Tuning a minibinder against a Dermacoccus endonuclease

We start with a 74-residue minibinder that lays its first two helices against a largely helical patch of an endonuclease from Dermacoccus. Every structure and every effect on binding here is a computer prediction, not a measurement.

The target sequence: MTDARALAAKLVAAHGETFAERAGVRLVDESAALWQLLVVAQLLSARIRAEAALASARELFAIGCTTPSGTRATSWQQRVDALGRGGYRRYDFSTSTRLGKNAGTIRERWDDDLRRLRDEAGADPKRIVKLLQEFDGIGPTGAGIVVREVQSTWHLREPFADTLTVKGARLAGLPIDAAALADLVAPDERAALAAALVVVARQPGVLDELG

The starting design: SFPEFLSKKEYKAAFGKLAEEKFKEMYKKKGMDFDEKEFKELMDLLNDDLIVLSGGKKPGKASYKVASAFFNSL

In silico complex, binder last:
Amino acid sequence: MTDARALAAKLVAAHGETFAERAGVRLVDESAALWQLLVVAQLLSARIRAEAALASARELFAIGCTTPSGTRATSWQQRVDALGRGGYRRYDFSTSTRLGKNAGTIRERWDDDLRRLRDEAGADPKRIVKLLQEFDGIGPTGAGIVVREVQSTWHLREPFADTLTVKGARLAGLPIDAAALADLVAPDERAALAAALVVVARQPGVLDELG
Amino acid sequence: SFPEFLSKKEYKAAFGKLAEEKFKEMYKKKGMDFDEKEFKELMDLLNDDLIVLSGGKKPGKASYKVASAFFNSL
């Protein structure tokens, strides 16, 4: 456990930046920040480079898509143009349409507040994943990104580790059990550890650089 | 119903053609090949209200403006 805790700390320090942070989202337990995370996850759900998805998220936030109501206040064309500025060009039309539809869904279902979605799910990560899929363009993978990143902000009913987190943990020689992984770091670092393990899963060579 | 001179089927066919022509134009302006999969995805995301908004008219220059205005209104 001591060696595992030390490795987890090194991984967080080297690779603990989440997708939310890379998109400029300060992920606090507020409706706006949670909406911004959902936007990021939706963009990452397409077959587009992560950098284009993150740049496009920042462009959408710059035109006011930082809240559900701000998103509804933008036009379809404004969102298409923002996506294009971020390099999100192939699926810009359908993605702009989905953003508008999802801004309506969150109003109708959860009064513009994903914390109501969490409460409906009883903070159960499996139920949260299911409810998140009511948003158009959010599948199991996209919903998994949301839960993985929100786990340091929300107190989940049980620990969560998505497929890529488990793969990264196995490659790093860490426990693959979600509860055991959660115990390696402070609660506010659990999303950062998961983010680092996703990096390991995609680029195992980063382990050699930790020394 | 919106205009009584065209059926729902006629509306869908006319709007689909206008939307496809606009989509091809927009892809050409981007320097990209027409993406039929993305076009179908976009049309599937839209509902019967798209057909009403098009007015059901056969395509022309004014019809392209209607299709463009529709995409901008989403």

Binder residues F23, M26, Y27, K30 and L42 gather around the target's F93, while M26 and L74 touch the target's W76. Along the binder's second helix, E38, E41 and L45 meet the target between Y91 and K101. This design is our first lead, and a substitution is carried forward only when it outranks the current lead.

We begin with S68K, which leaves predicted binding about the same. Neither serine nor lysine makes a lasting contact with the target from this spot in the third helix, and we keep the starting design.

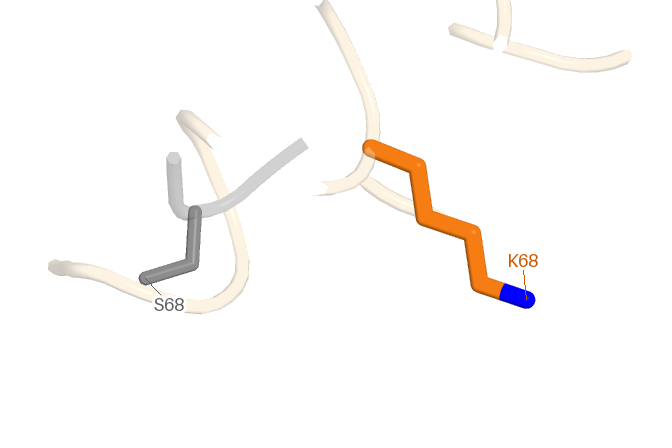
S68K, with no target residue close enough to draw; in the close-ups, old side chains are gray, new ones orange and target residues blue. Here and below, any dashes link polar atoms that lie close in one sampled model; the description keeps to bonds found in a majority of the models.

E38Y is predicted to improve binding greatly. The glutamate touches target Y91 and hydrogen-bonds to the backbone and side chain of target S94. Tyrosine keeps those bonds and rests against S94 in place of Y91. Elsewhere, binder F23, L42 and L46 gain contacts with target W76, S94 and T97, respectively, while the losses include binder D35's salt bridge to target R90. Closer packing across the interface may outweigh those losses. This design becomes the current lead.

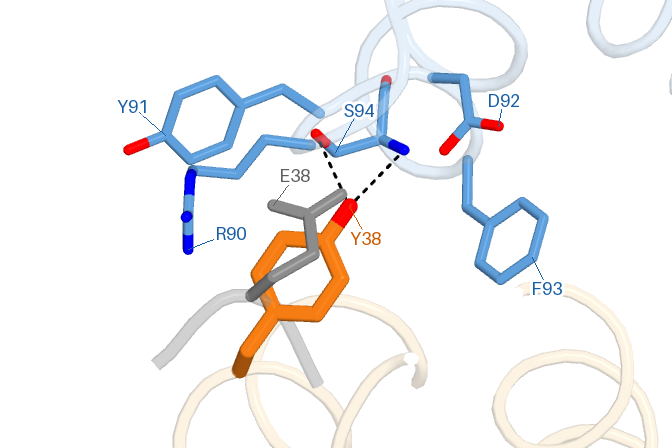
E38Y beside target residues R90 through S94.

With F23L, the design ranks far lower. The phenylalanine in the first helix touches both W76 and F93 of the target, and with leucine the binder cannot be placed reliably. A smaller side chain probably cannot span the two rings.

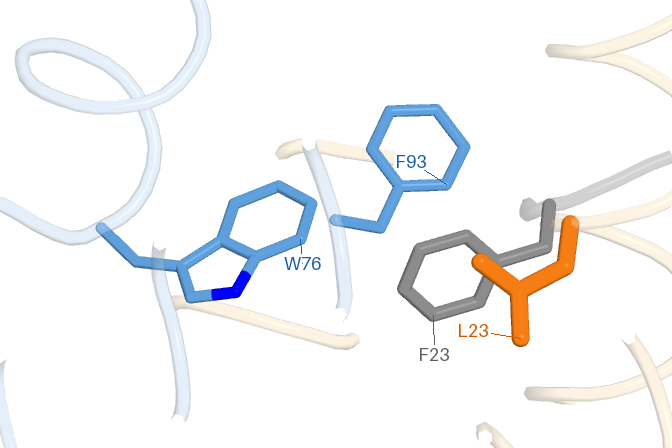
F23L with target W76 and F93.

F70T is predicted to be very damaging. F70 reaches from the third helix to target W76, and the threonine version has no trustworthy bound model. A small polar residue may leave the tryptophan less covered, or weaken the binder's own core.

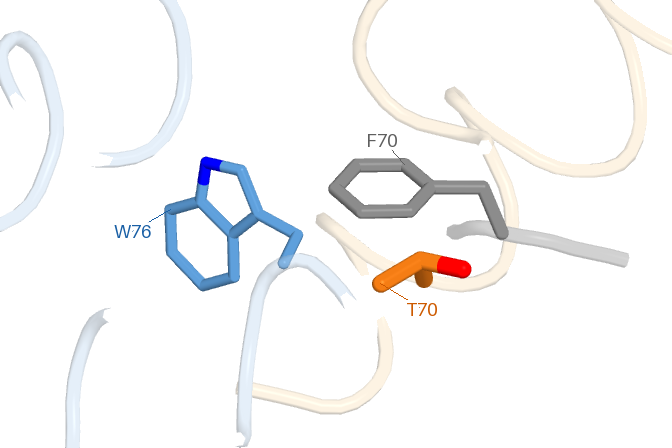
F70T next to target W76.

L45Y is predicted to impair binding severely. Leucine nestles among target S94, T97 and R98, whereas tyrosine leaves the binding mode uncertain. Its rigid ring may be too bulky where the helices meet.

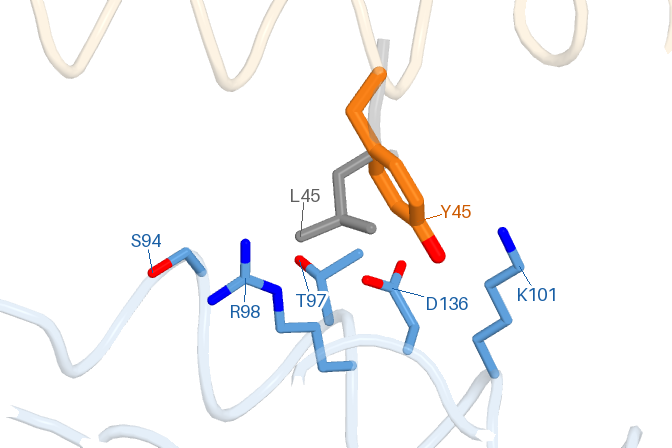
L45Y with target S94, T97, R98, K101 and D136.

Next comes M32E, which ranks far lower. This loop methionine only grazes target R89 and R90. We might expect glutamate to pair with the arginines, yet no convincing complex emerges, and such light contacts do not explain so large a drop.

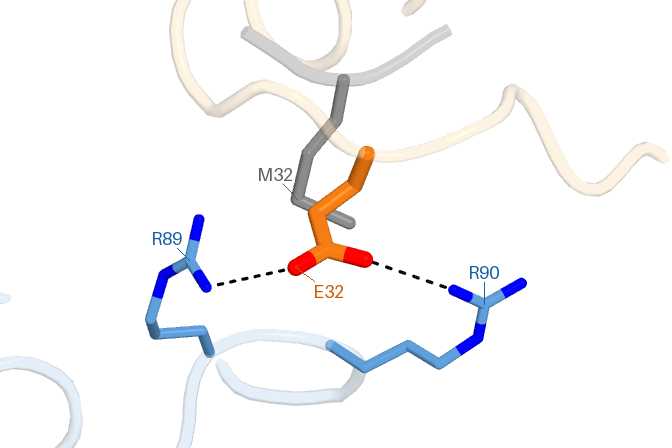
M32E near target R89 and R90.

M26L is predicted to do substantial damage. From the first helix, methionine touches target W76 and F93, but leucine keeps only F93. Binder D48 and V52 also lose their packing against target K101 and G104. The longer, unbranched chain seems necessary to reach the tryptophan.

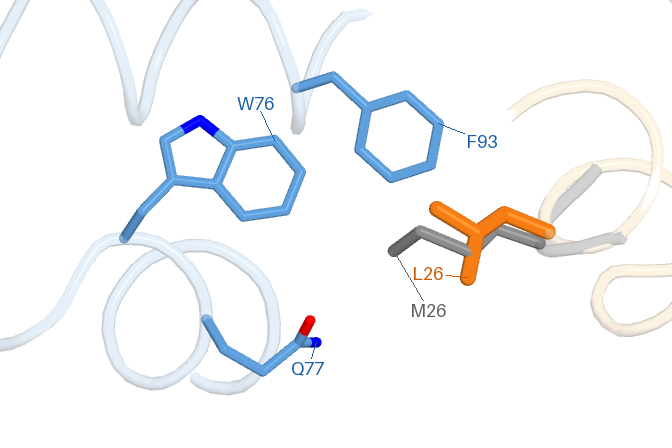
M26L with target W76, Q77 and F93.

D49Y is predicted to be advantageous. The aspartate in the second helix forms a salt bridge with target R79, hydrogen-bonds to the backbone of K101 and touches T97 and G100. Tyrosine gives up the salt bridge and the backbone bond, but keeps the packing, hydrogen-bonds to R79 and reaches target W76. The likely benefit is covering the tryptophan while still offering the arginine a polar partner. The current lead is now E38Y/D49Y.

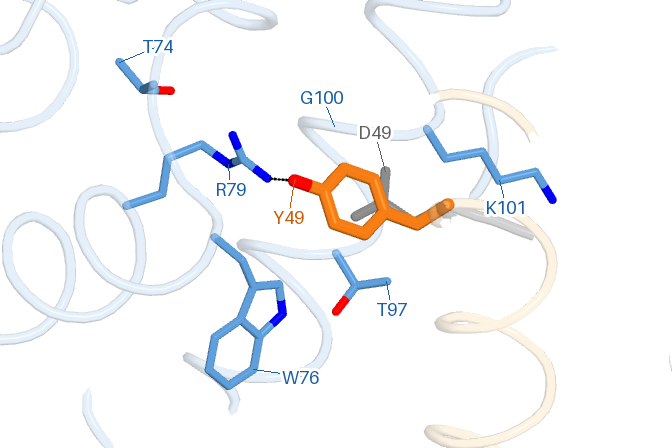
D49Y among target W76, R79, T97, G100 and K101.

G31Y ranks far below that lead. The glycine has no stable contact with the target, yet replacing it leaves no dependable bound structure. Perhaps the loop between the first two helices needs a backbone shape that glycine adopts most easily.

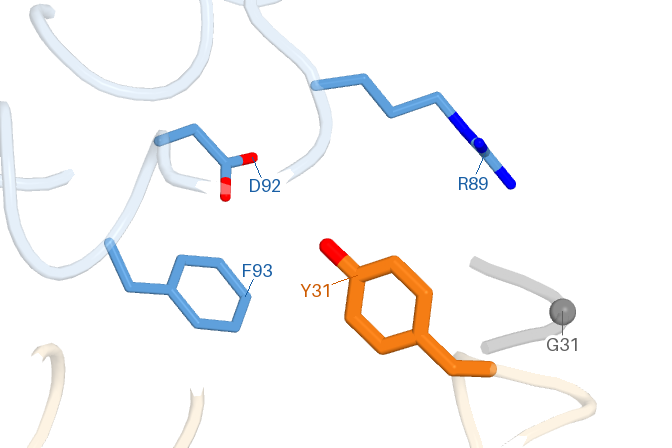
G31Y laid onto the earlier design's pose, near target R89, D92 and F93.

L45M is predicted to be tolerated, with no real gain. Methionine touches target S94, T97 and R98 just as leucine does, although binder M32 loses touch with target R90. A flexible aliphatic chain apparently fits where tyrosine does not. The lead keeps its leucine.

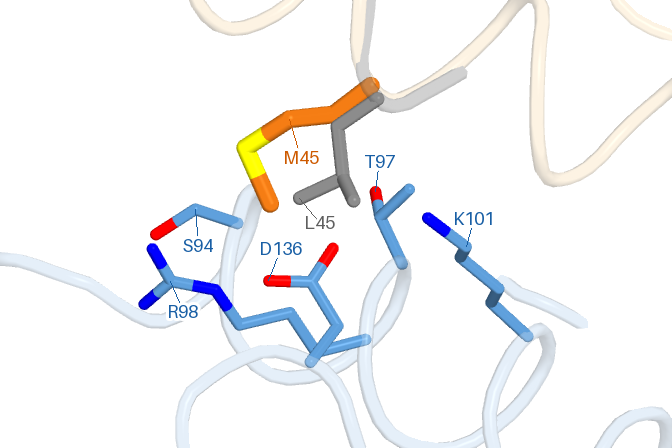
L45M with target S94, T97, R98, K101 and D136.

N47M is predicted to improve binding. Neither residue steadily touches the target, so the contacts offer no explanation. Methionine favors helices more than asparagine does, and it might stabilize the second helix. We carry E38Y/N47M/D49Y forward.

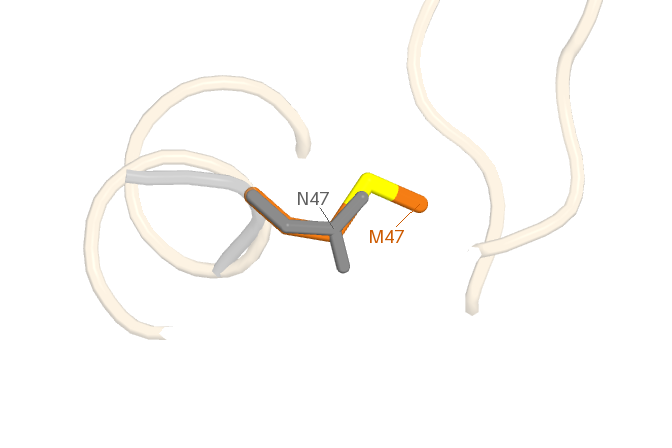
N47M, with no target residue near enough to show.

Y38E, which restores the original residue, ranks lower. Glutamate now forms a salt bridge with target R90, and the hydrogen bonds and packing at target S94 disappear. Binder K57 gains a salt bridge to target E108, while binder V52 leaves target G104. The new charge pairs do not appear to replace what tyrosine provides, so Y38 stays.

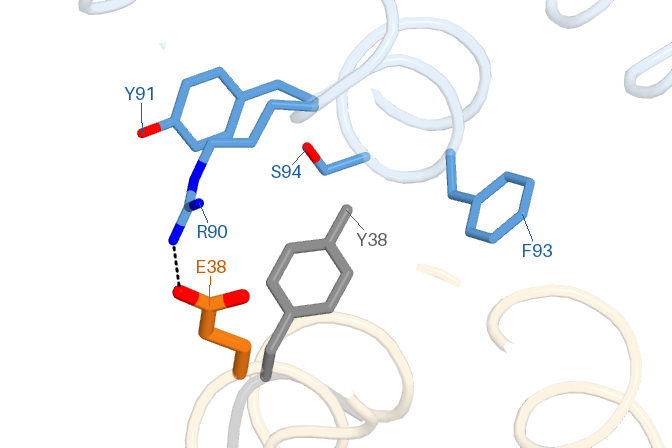
Y38E with target R90, Y91, F93 and S94.

For L46P, the prediction is severely impaired binding. Leucine lies against target W76 and T97, and the proline design finds no reliable placement. Proline lacks the backbone hydrogen-bond donor a helix relies on, so it probably distorts the second helix as well as removing the leucine's contacts.

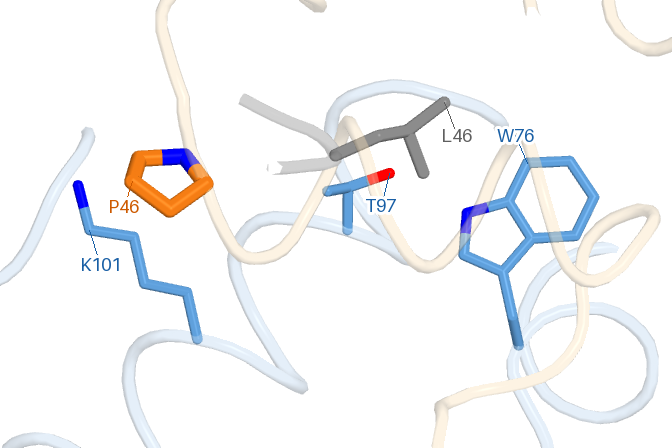
L46P laid onto the earlier design's pose, with target W76, T97 and K101.

F23L returns on the current lead and again ranks far lower. This time we can read the contacts: leucine holds target F93 but loses W76, supporting the idea that this position has to reach both.

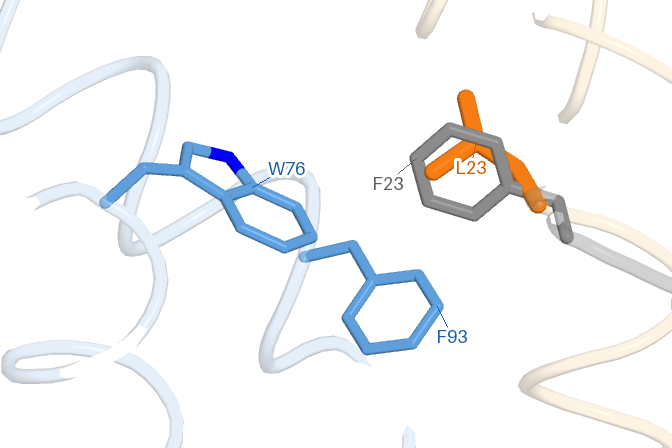
F23L beside target W76 and F93.

G56Q is predicted to impair binding. Neither loop residue engages the target directly, but binder D48 loses its packing and salt bridge with target K101, which binder Y49 now touches. Replacing the glycine may shift the neighboring end of the second helix.

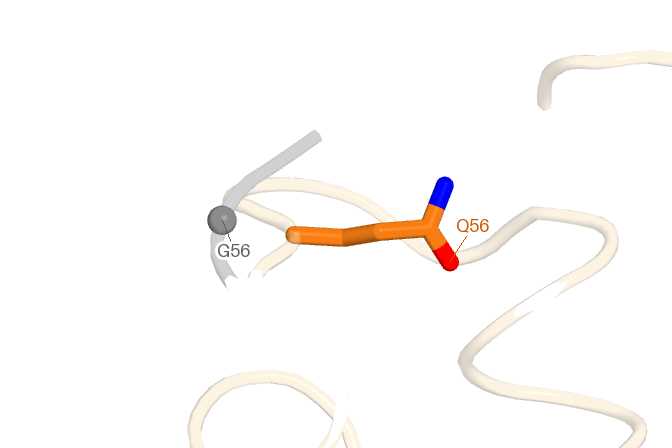
G56Q, with the old binder laid onto the new pose and no target residue close enough to draw.

F23M is predicted to be highly damaging. Like leucine, methionine retains target F93 and misses W76, and binder D48 and V52 lose their packing on the target too. Hydrophobic character alone seems insufficient here, which points to a need for the broad aromatic ring.

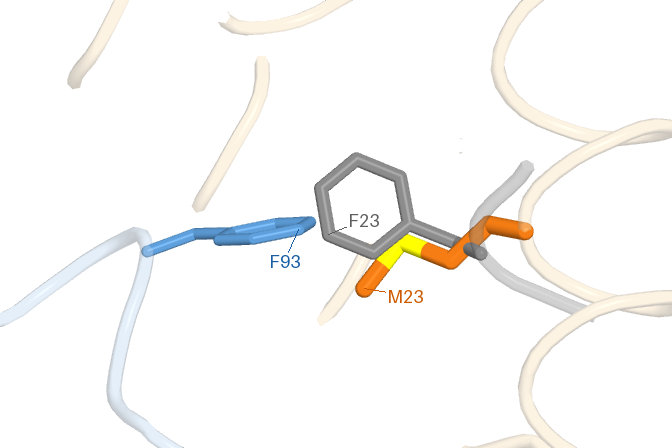
F23M near target F93, with the old binder laid onto the new pose.

I51E ranks about level with the current lead. This second-helix position has no persistent target contact with either residue, which may be why it accepts a charge. We retain isoleucine.

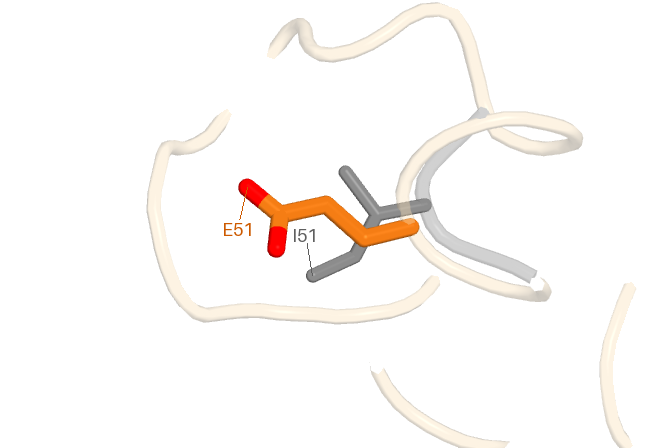
I51E, with no target residue within drawing range.

L45F ranks far lower. Phenylalanine keeps target T97 and R98, loses S94 and reaches K101 and D136, while binder V52 comes away from target G104. Together with the tyrosine and methionine designs, this suggests that a ring here disturbs the way the helix sits.

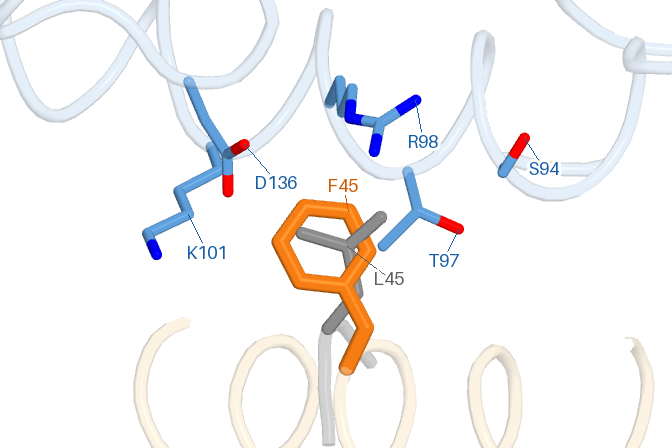
L45F with target S94, T97, R98, K101 and D136.

The best design overall is therefore E38Y/N47M/D49Y, which ranks far higher than the start and has a confidently predicted interface.

Its sequence: SFPEFLSKKEYKAAFGKLAEEKFKEMYKKKGMDFDEKYFKELMDLLMDYLIVLSGGKKPGKASYKVASAFFNSL

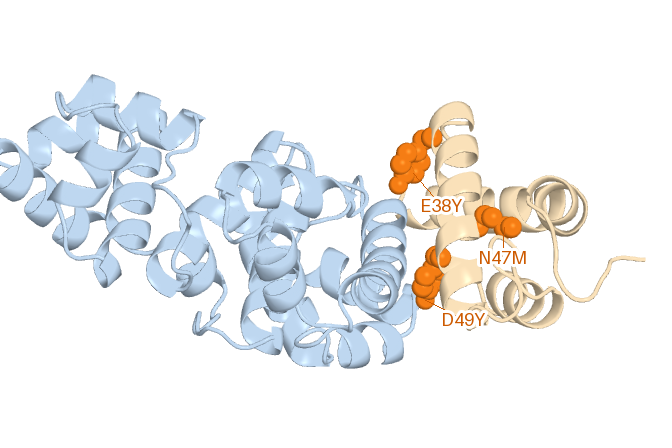
The final complex, with the target pale blue, the binder pale orange and the E38Y/N47M/D49Y side chains as orange spheres.

So what does this target want? The predictions favor a binder that covers its two aromatic residues, W76 and F93. Phenylalanine at binder position 23 and methionine at 26 each span both. Binder L46, F70 and L74 add cover on W76, while Y27, L42 and K30 surround F93, with K30 also pairing with target D92.

Along the binder's second helix, they favor tyrosines that both pack and hydrogen-bond, with Y38 at target S94 and Y49 at target W76 and R79. Position 45 suits an aliphatic chain, either leucine or methionine. Methionine is preferred to asparagine at 47, although it makes no steady contact, and positions 51 and 68 accept a charge without benefit.

The predictions argue against side chains that lose reach to target W76, rings at binder position 45, glutamate at 32 or 38, proline at 46, and larger residues in place of the loop glycines at 31 and 56.